# Fitting a minibinder to a TIGR00725 family protein

The binder covers a mostly helical surface of its target, a TIGR00725 family protein. Leucines, an alanine and a tyrosine lie among small polar and charged residues, with loops on either side. Nothing here is measured: structures and outcomes alike are computed.

Target sequence: MERPKHVGVIGAGDCSDKTYQMARHLGAGIGKKGWILVCGGLGGVMEAAARGCVEAGGMTVGILPGLDKTSANLYVKIPLATGLGEGRNLLVVRASDVLVSVAGGYGTLSEIALALKVNKPVIGLETWEDIQDVQYVSDPEEAIQKISELK

Starting binder, 70 residues: NLIEKYKDQLTAQELIMLEQALIVFEVLKERGVKFSLEHVREYVQEMFKYSISIELIRAVAEDIFREVQQ

Co-folded model of the target and the binder:
């Protein structure tokens, strides 16, 4: 049996309703494929993607900035407290085979940069435009297709 | 190097954040992304949050900008 892909979903801890539904759709695609969703475990994009993944029967891992695993959103099945604050972003990147960046601000930008630094594929969905080596897509289904094509 | 300069002014967690900030802006420069000193200040303020003074945020941001932009 082949090891399931670890798909990191990165994005802001709060977001618009439109972005929430897009992240939830992405998460559902990850779950349907039998891949493992990895995220920062908090709200917004992270919660939406974890929710979609669980609703599709998938597994979710949350790598949390604080010391208390109960701070994870309700859709994180495996919460991992680190106490590293925003420094845990590197762990999210390292735990993932590919990252999908959904909208977001400077925290999302840092995760994109860290992923590129360690040669992880990055798929951009309505996020920081025109970064060389980011593969931009227009919707969650295209993101899922790109992930499927990775070795 | 900036880690050595700030080792007595920042916590271990904040020094990790400083190293990540340097990596972030180096990667952005390498990938053709333009940024100003104000963008670096906003980044440092956002990522360090309330843990350090405004004066220290400004100093760190200026040092990052100078280090990366030469």
């Amino acid at each position: 049996m082949e090891r399931p892909k670890h798909v990191g979903v990165i994005g802001a801890g709060d977001c618009s309703d439109k972005t929430y539904q897009m992240a939830r759709h992405l998460g559902a695609g990850i779950g349907k494929k039998g891949w493992i969703l990895v995220c920062g475990g908090l709200g917004g994009v992270m919660e939406a993607a974890a929710r979609g993944c669980v609703e599709a029967g998938g597994m979710t891992v949350g790598i949390l900035p604080g010391l208390d695993k109960t701070s994870a959103n309700l859709y994180v099945k495996i919460p991992l407290a680190t106490g590293l604050g925003e420094g845990r972003n590197l762990l999210v990147v390292r735990a993932s085979d590919v990252l999908v960046s959904v909208a977001g601000g400077y925290g999302t930008l840092s995760e994109i940069a860290l992923a590129l630094k360690v040669n992880k594929p990055v798929i951009g969905l309505e996020t920081w435009e025109d970064i060389q080596d980011v593969q931009y897509v227009s919707d969650p289904e295209e993101a899922i297709q790109k992930i499927s094509e990775l070795k | 190097n900036l880690i050595e300069k700030y080792k007595d002014q920042l916590t271990a967690q904040e020094l990790i954040m400083l190293e990540q900030a340097l990596i972030v802006f180096e990667v952005l420069k390498e990938r053709g992304v333009k940024f100003s000193l104000e963008h670096v200040r906003e980044y440092v303020q956002e990522m360090f949050k309330y843990s350090i003074s405004i004066e220290l945020i400004r100093a760190v941001a200026e040092d990052i900008f100078r280090e990366v932009q030469q």

Each variant is made from the template, the best design so far, and compared with it. All edits are in the binder, which meets the target mainly through helices 2 and 3.

## 1. R31Q and E42F

Binder R31 lies against target L116, I131 and Q132 and forms a salt bridge with D133, while binder E42 hydrogen-bonds to target Y106. What happens when both lose their charge?

The variant ranks lower. Q31 hydrogen-bonds to target Q132 and D133 but cannot form the salt bridge, and F42 touches Y106 without a hydrogen bond. Either loss could be responsible.

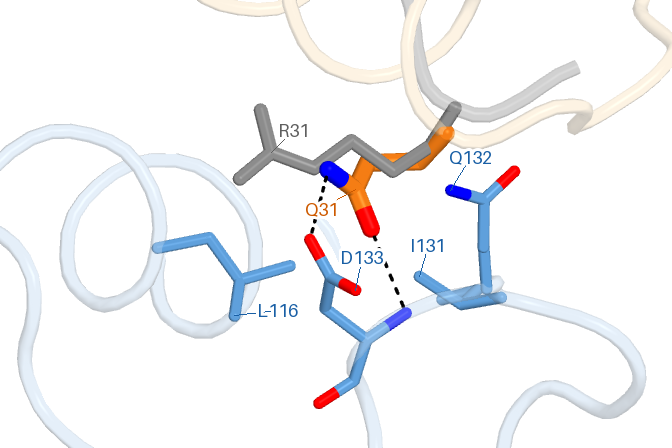
R31Q beside target L116, I131, Q132 and D133, with the old side chain gray, the new one orange and target residues blue. Only one of the repeated predictions is pictured each time, with dashes for its possible hydrogen bonds; the text counts only contacts that most of the models share.

## 2. Q13V and M17I

On helix 2, Q13 touches target L84 and hydrogen-bonds to the backbone of G83, and M17 rests on target E86. How do two shorter, branched side chains fare?

The pair is predicted to diminish binding greatly. No reliable placement of the binder emerges, leaving no contacts to explain the result.

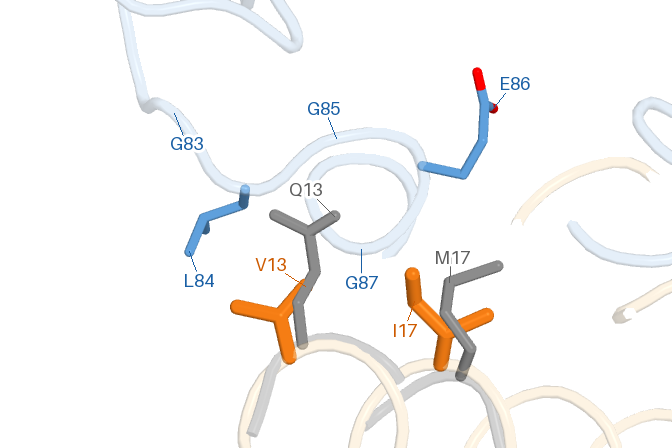
Q13V and M17I near target residues G83 to G87.

## 3. Q13V, Q20N and H39E

Q13 meets target G83 and L84, Q20 touches target L114 and hydrogen-bonds to the G87 backbone, and H39 grazes target Y106. What does replacing them do?

The ranking hardly moves, and the template stays. V13 and N20 keep their leucine contacts but lose the hydrogen bonds, and E39 only brushes Y106. Binder K49 leaves target E86, while binder Y43 gains a hydrogen bond to target S110. Gains may be offsetting losses.

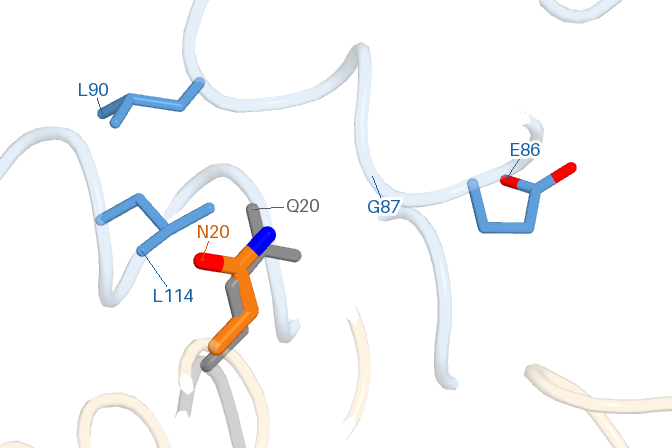
Q20N with target E86, G87, L90 and L114.

## 4. A21S

A21, on helix 2, has no stable contact with the target. Does adding a hydroxyl matter?

This edit is predicted to boost binding and joins the template. S21 makes no stable contact either, but binder Q20 now lies against target G87, binder V24 reaches target L114, and binder R31 forms a backbone hydrogen bond with target Q132. Although the salt bridge from binder K49 goes, helix 2 may sit more snugly.

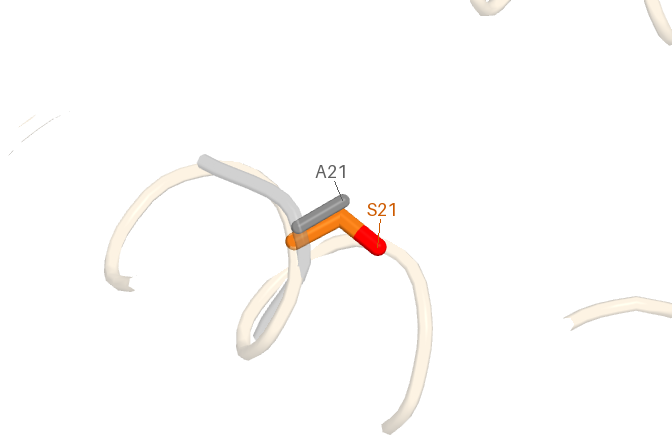
A21S, with no target residue close enough to draw.

## 5. E26I and V27I

E26 skims target K117, and V27 nestles against target A113, L116 and K117. What is the effect of isoleucine at both?

The variant ranks far worse. I26 has no lasting contact, I27 misses L116, and binder Q13 and M17 lose their partners. Extra bulk at 27 may displace the helix, though removing an acid near K117 could also contribute.

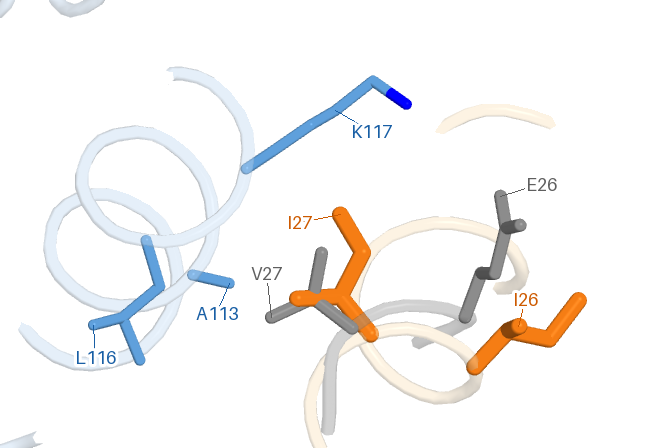
V27I and E26I beside target A113, L116 and K117.

## 6. M17H and E42Y

M17 leans on target E86, and E42 hydrogen-bonds to target Y106. What do rings at these positions bring?

Predicted binding diminishes sharply. H17 still meets E86, but Y42 scarcely reaches Y106, and binder V24, R31 and M47 lose contacts. As in variant 1, an aromatic residue fails to reproduce the hydrogen bond of E42, although the histidine may share responsibility.

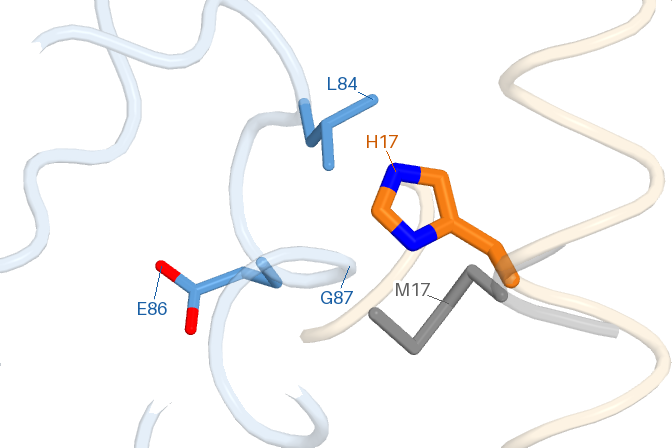
M17H next to target L84, E86 and G87.

## 7. H39R and E46A

On helix 3, H39 grazes target Y106 and E46 lies against it. What follows from lengthening one and trimming the other?

The variant ranks higher, and both edits enter the template. R39 rests against Y106 and hydrogen-bonds to it, while A46 keeps its contact. Binder L28 gains target A113, and binder K49 regains its salt bridge with target E86. Arginine's reach plausibly helps, as might removing an acid, but neither edit is tested alone.

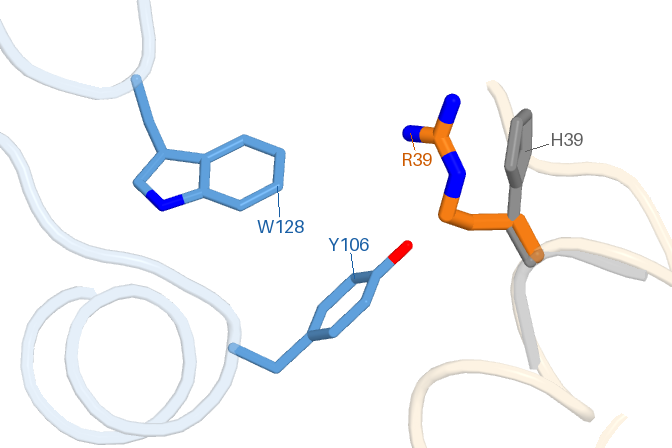
H39R with target Y106 and W128.

## 8. V33A, E42Y and A46N

Loop residue V33 touches target I131, while E42 and A46 meet target Y106, E42 with a hydrogen bond. How does this combination compare?

It ranks much lower. A33 no longer holds I131, and Y42 and N46 touch Y106 without hydrogen bonds. Binder Q13, M17 and V24 also lose contacts, suggesting that disturbances at both sites shift the whole binder.

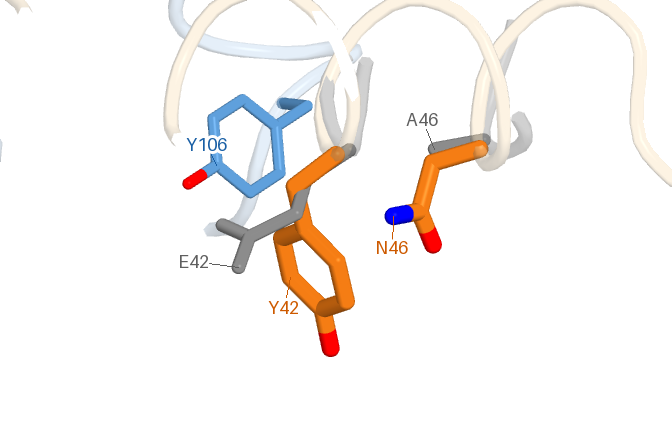
E42Y and A46N around target Y106.

## 9. Q20M, L28M and K49R

Q20 hydrogen-bonds to the backbone of target G87, L28 sits on target L109 and A113, and K49 pairs with target E86. Where do two methionines and an arginine leave the design?

They are predicted to diminish binding. M20 touches G87 without the hydrogen bond, M28 extends to target I131, and R49 keeps the salt bridge but lies less closely against E86. Binder V24 loses target L114. The added reach apparently does not make up for these losses.

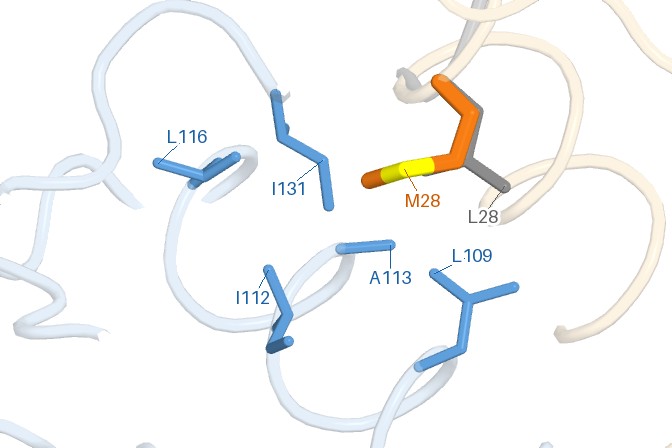
L28M among target L109, I112, A113, L116 and I131.

## 10. M17I and L28A

M17 contacts target E86, and L28 covers target L109 and A113. What comes of changing them together?

The result ranks far worse. A28 loses its footing on the target, I17 only skims its surroundings, and binder R31 loses hydrogen bonds to the target backbone. A gap in the nonpolar contact at 28 is a likely cause, though the edits are not separated.

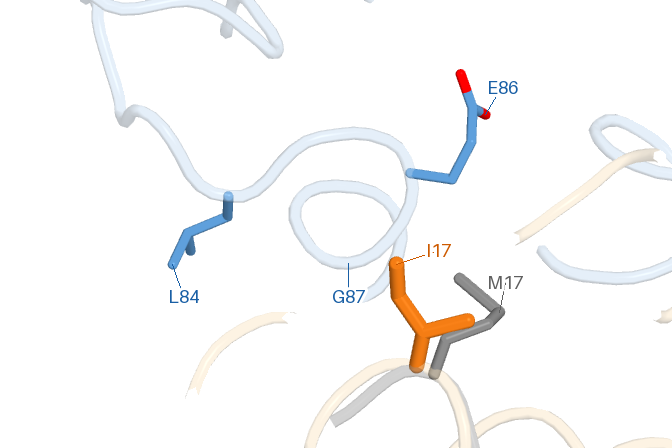
M17I near target L84, E86 and G87.

## 11. V24A

V24 sits among target S110, A113 and L114. What does alanine do here?

This single edit is predicted to diminish binding severely, and the binder has no dependable modelled position. Valine's methyl groups probably fill a space at the center of the interface that alanine leaves open.

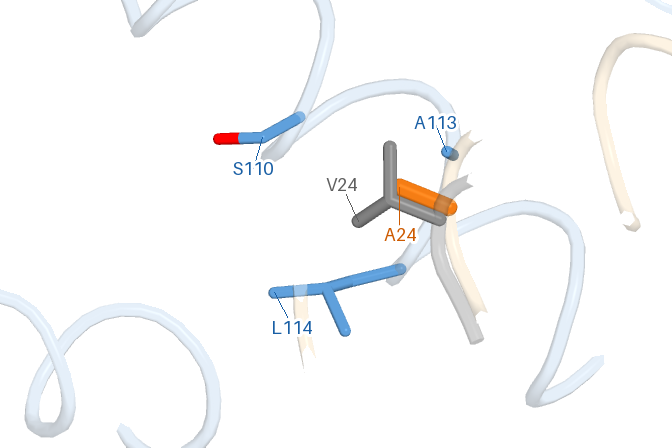
V24A with target S110, A113 and L114.

## 12. Y50K

Loop residue Y50 has no consistent target contact. What difference does lysine make?

The variant ranks about level with the template, which is retained. K50 finds no partner either, so this position seems to contribute little to the interface.

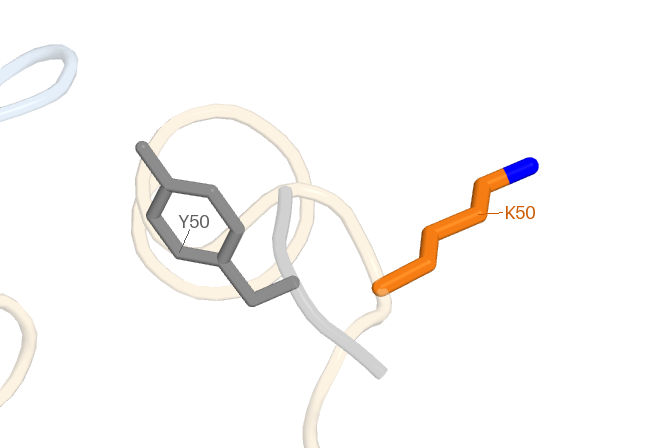
Y50K, with the old binder laid onto the new pose and no target residue near enough to show.

## 13. L10M, M17I and E67L

M17 rests on target E86, while L10 in a loop and E67 on helix 4 make no stable target contact. What is the net effect of these edits?

The variant ranks better and becomes the template. I17 rests on E86, binder Q20 gains target L114, and M10 and L67 remain without partners. The contacts do little to explain the gain. Since M17I also appears in variants 2 and 10, its effect may depend on the accompanying edits.

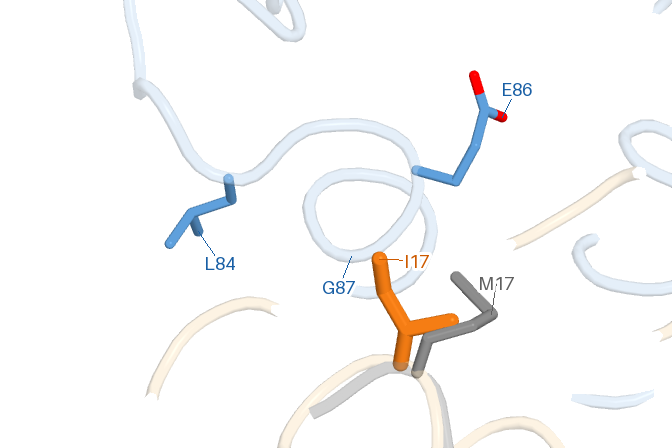
M17I beside target L84, E86 and G87.

## 14. R31V

R31 spans target L116, I131 and Q132 and forms a salt bridge with D133. How does a short nonpolar residue compare?

Valine is predicted to diminish binding. It touches I131 and Q132 but loses L116, the salt bridge and the backbone hydrogen bond to Q132. Binder V33 also loses target I131. With variant 1, this suggests that arginine's length and charge suit the site.

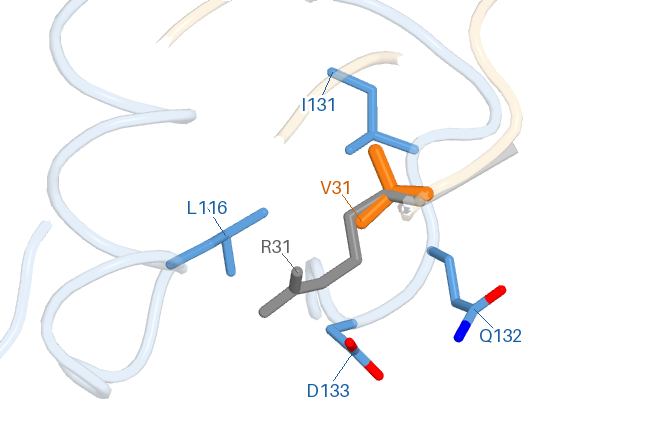
R31V with target L116, I131, Q132 and D133.

## 15. M47H

M47, on helix 3, lies against target E86. What happens with histidine in its place?

The variant ranks far lower. H47 touches E86 and target Y106, but binder Q20 loses its hold on target G87 and L114. The rigid ring may fit less readily than flexible methionine and dislodge the neighboring helix.

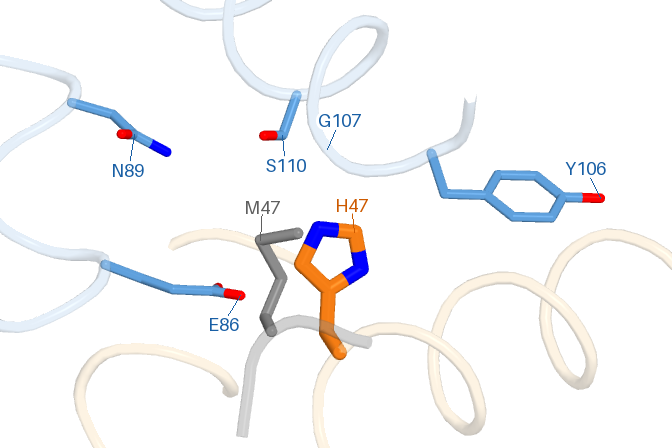
M47H among target E86, N89, Y106, G107 and S110.

## 16. Q13V and V24A

Q13 now touches only target L84, and V24 meets target S110, A113 and L114. How does the present template respond to shortening both?

Predicted binding diminishes greatly, and no trustworthy pose is found. V24A is the likelier cause, since it does the same alone, whereas Q13V is tolerated in variant 3.

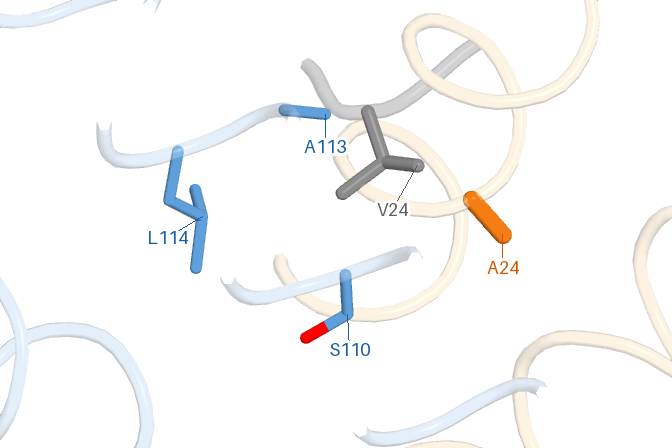
V24A with target S110, A113 and L114, the variant laid onto the earlier design's pose.

## 17. V24A, Y43F and A59K

V24 contacts target S110, A113 and L114, Y43 touches target Y106 and S110, and A59 on helix 4 has no stable partner. What do these edits do together?

The variant ranks worse. A24 keeps only S110, F43 adds target L109, and K59 stays unpartnered. Binder R31 and V33 lose target I131. The drop is smaller than in the other V24A variants, perhaps because phenylalanine partly compensates.

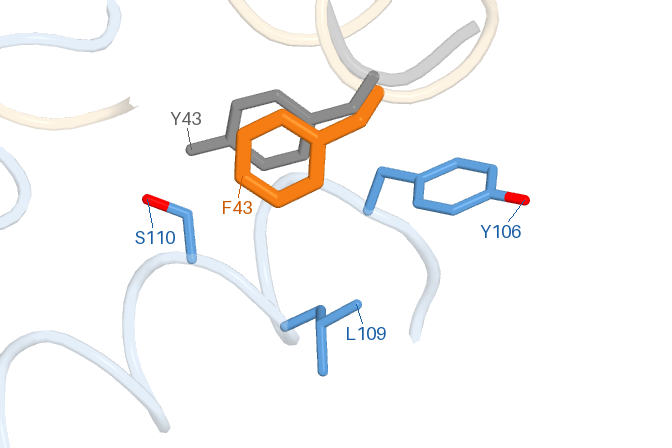
Y43F against target Y106, L109 and S110.

## The final design

The best design is variant 13, carrying L10M, M17I, A21S, H39R, E46A and E67L. It ranks far higher than the start, and its interface is predicted with confidence.

Final binder: NLIEKYKDQMTAQELIILEQSLIVFEVLKERGVKFSLERVREYVQAMFKYSISIELIRAVAEDIFRLVQQ

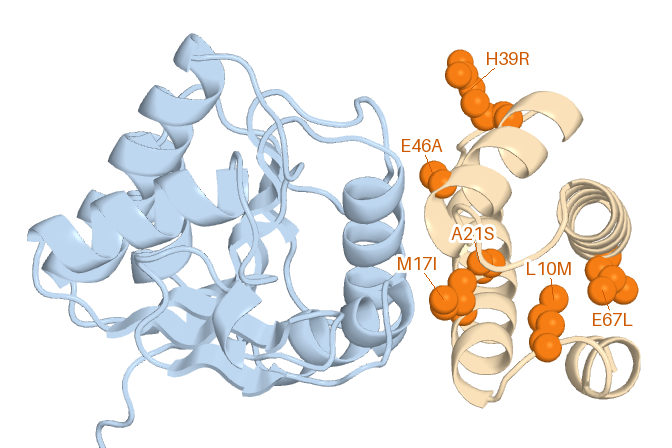
The final complex, with the target pale blue, the binder pale orange and the changed side chains as orange spheres.

## What this target wants

The predictions favor nonpolar side chains of the right size on helix 2: V24 against target S110, A113 and L114, V27 against A113, L116 and K117, and L28 against L109 and A113. Beside these, they favor binder R31 reaching target D133 and binder V33 covering target I131.

Around target Y106, the preferred set is binder R39 and E42 for hydrogen bonds, with Y43 and a small A46 alongside. Target E86 is met by binder I17, flexible M47 and positively charged K49. Serine is favored at binder position 21, apparently through an indirect effect.

The clearest edits to avoid are V24A, M47H and R31V, each tested alone. Aromatics at 42, alanine at 28 or 33, and isoleucine at 26 and 27 also accompany lower rankings, but only in combinations, so those warnings are less certain.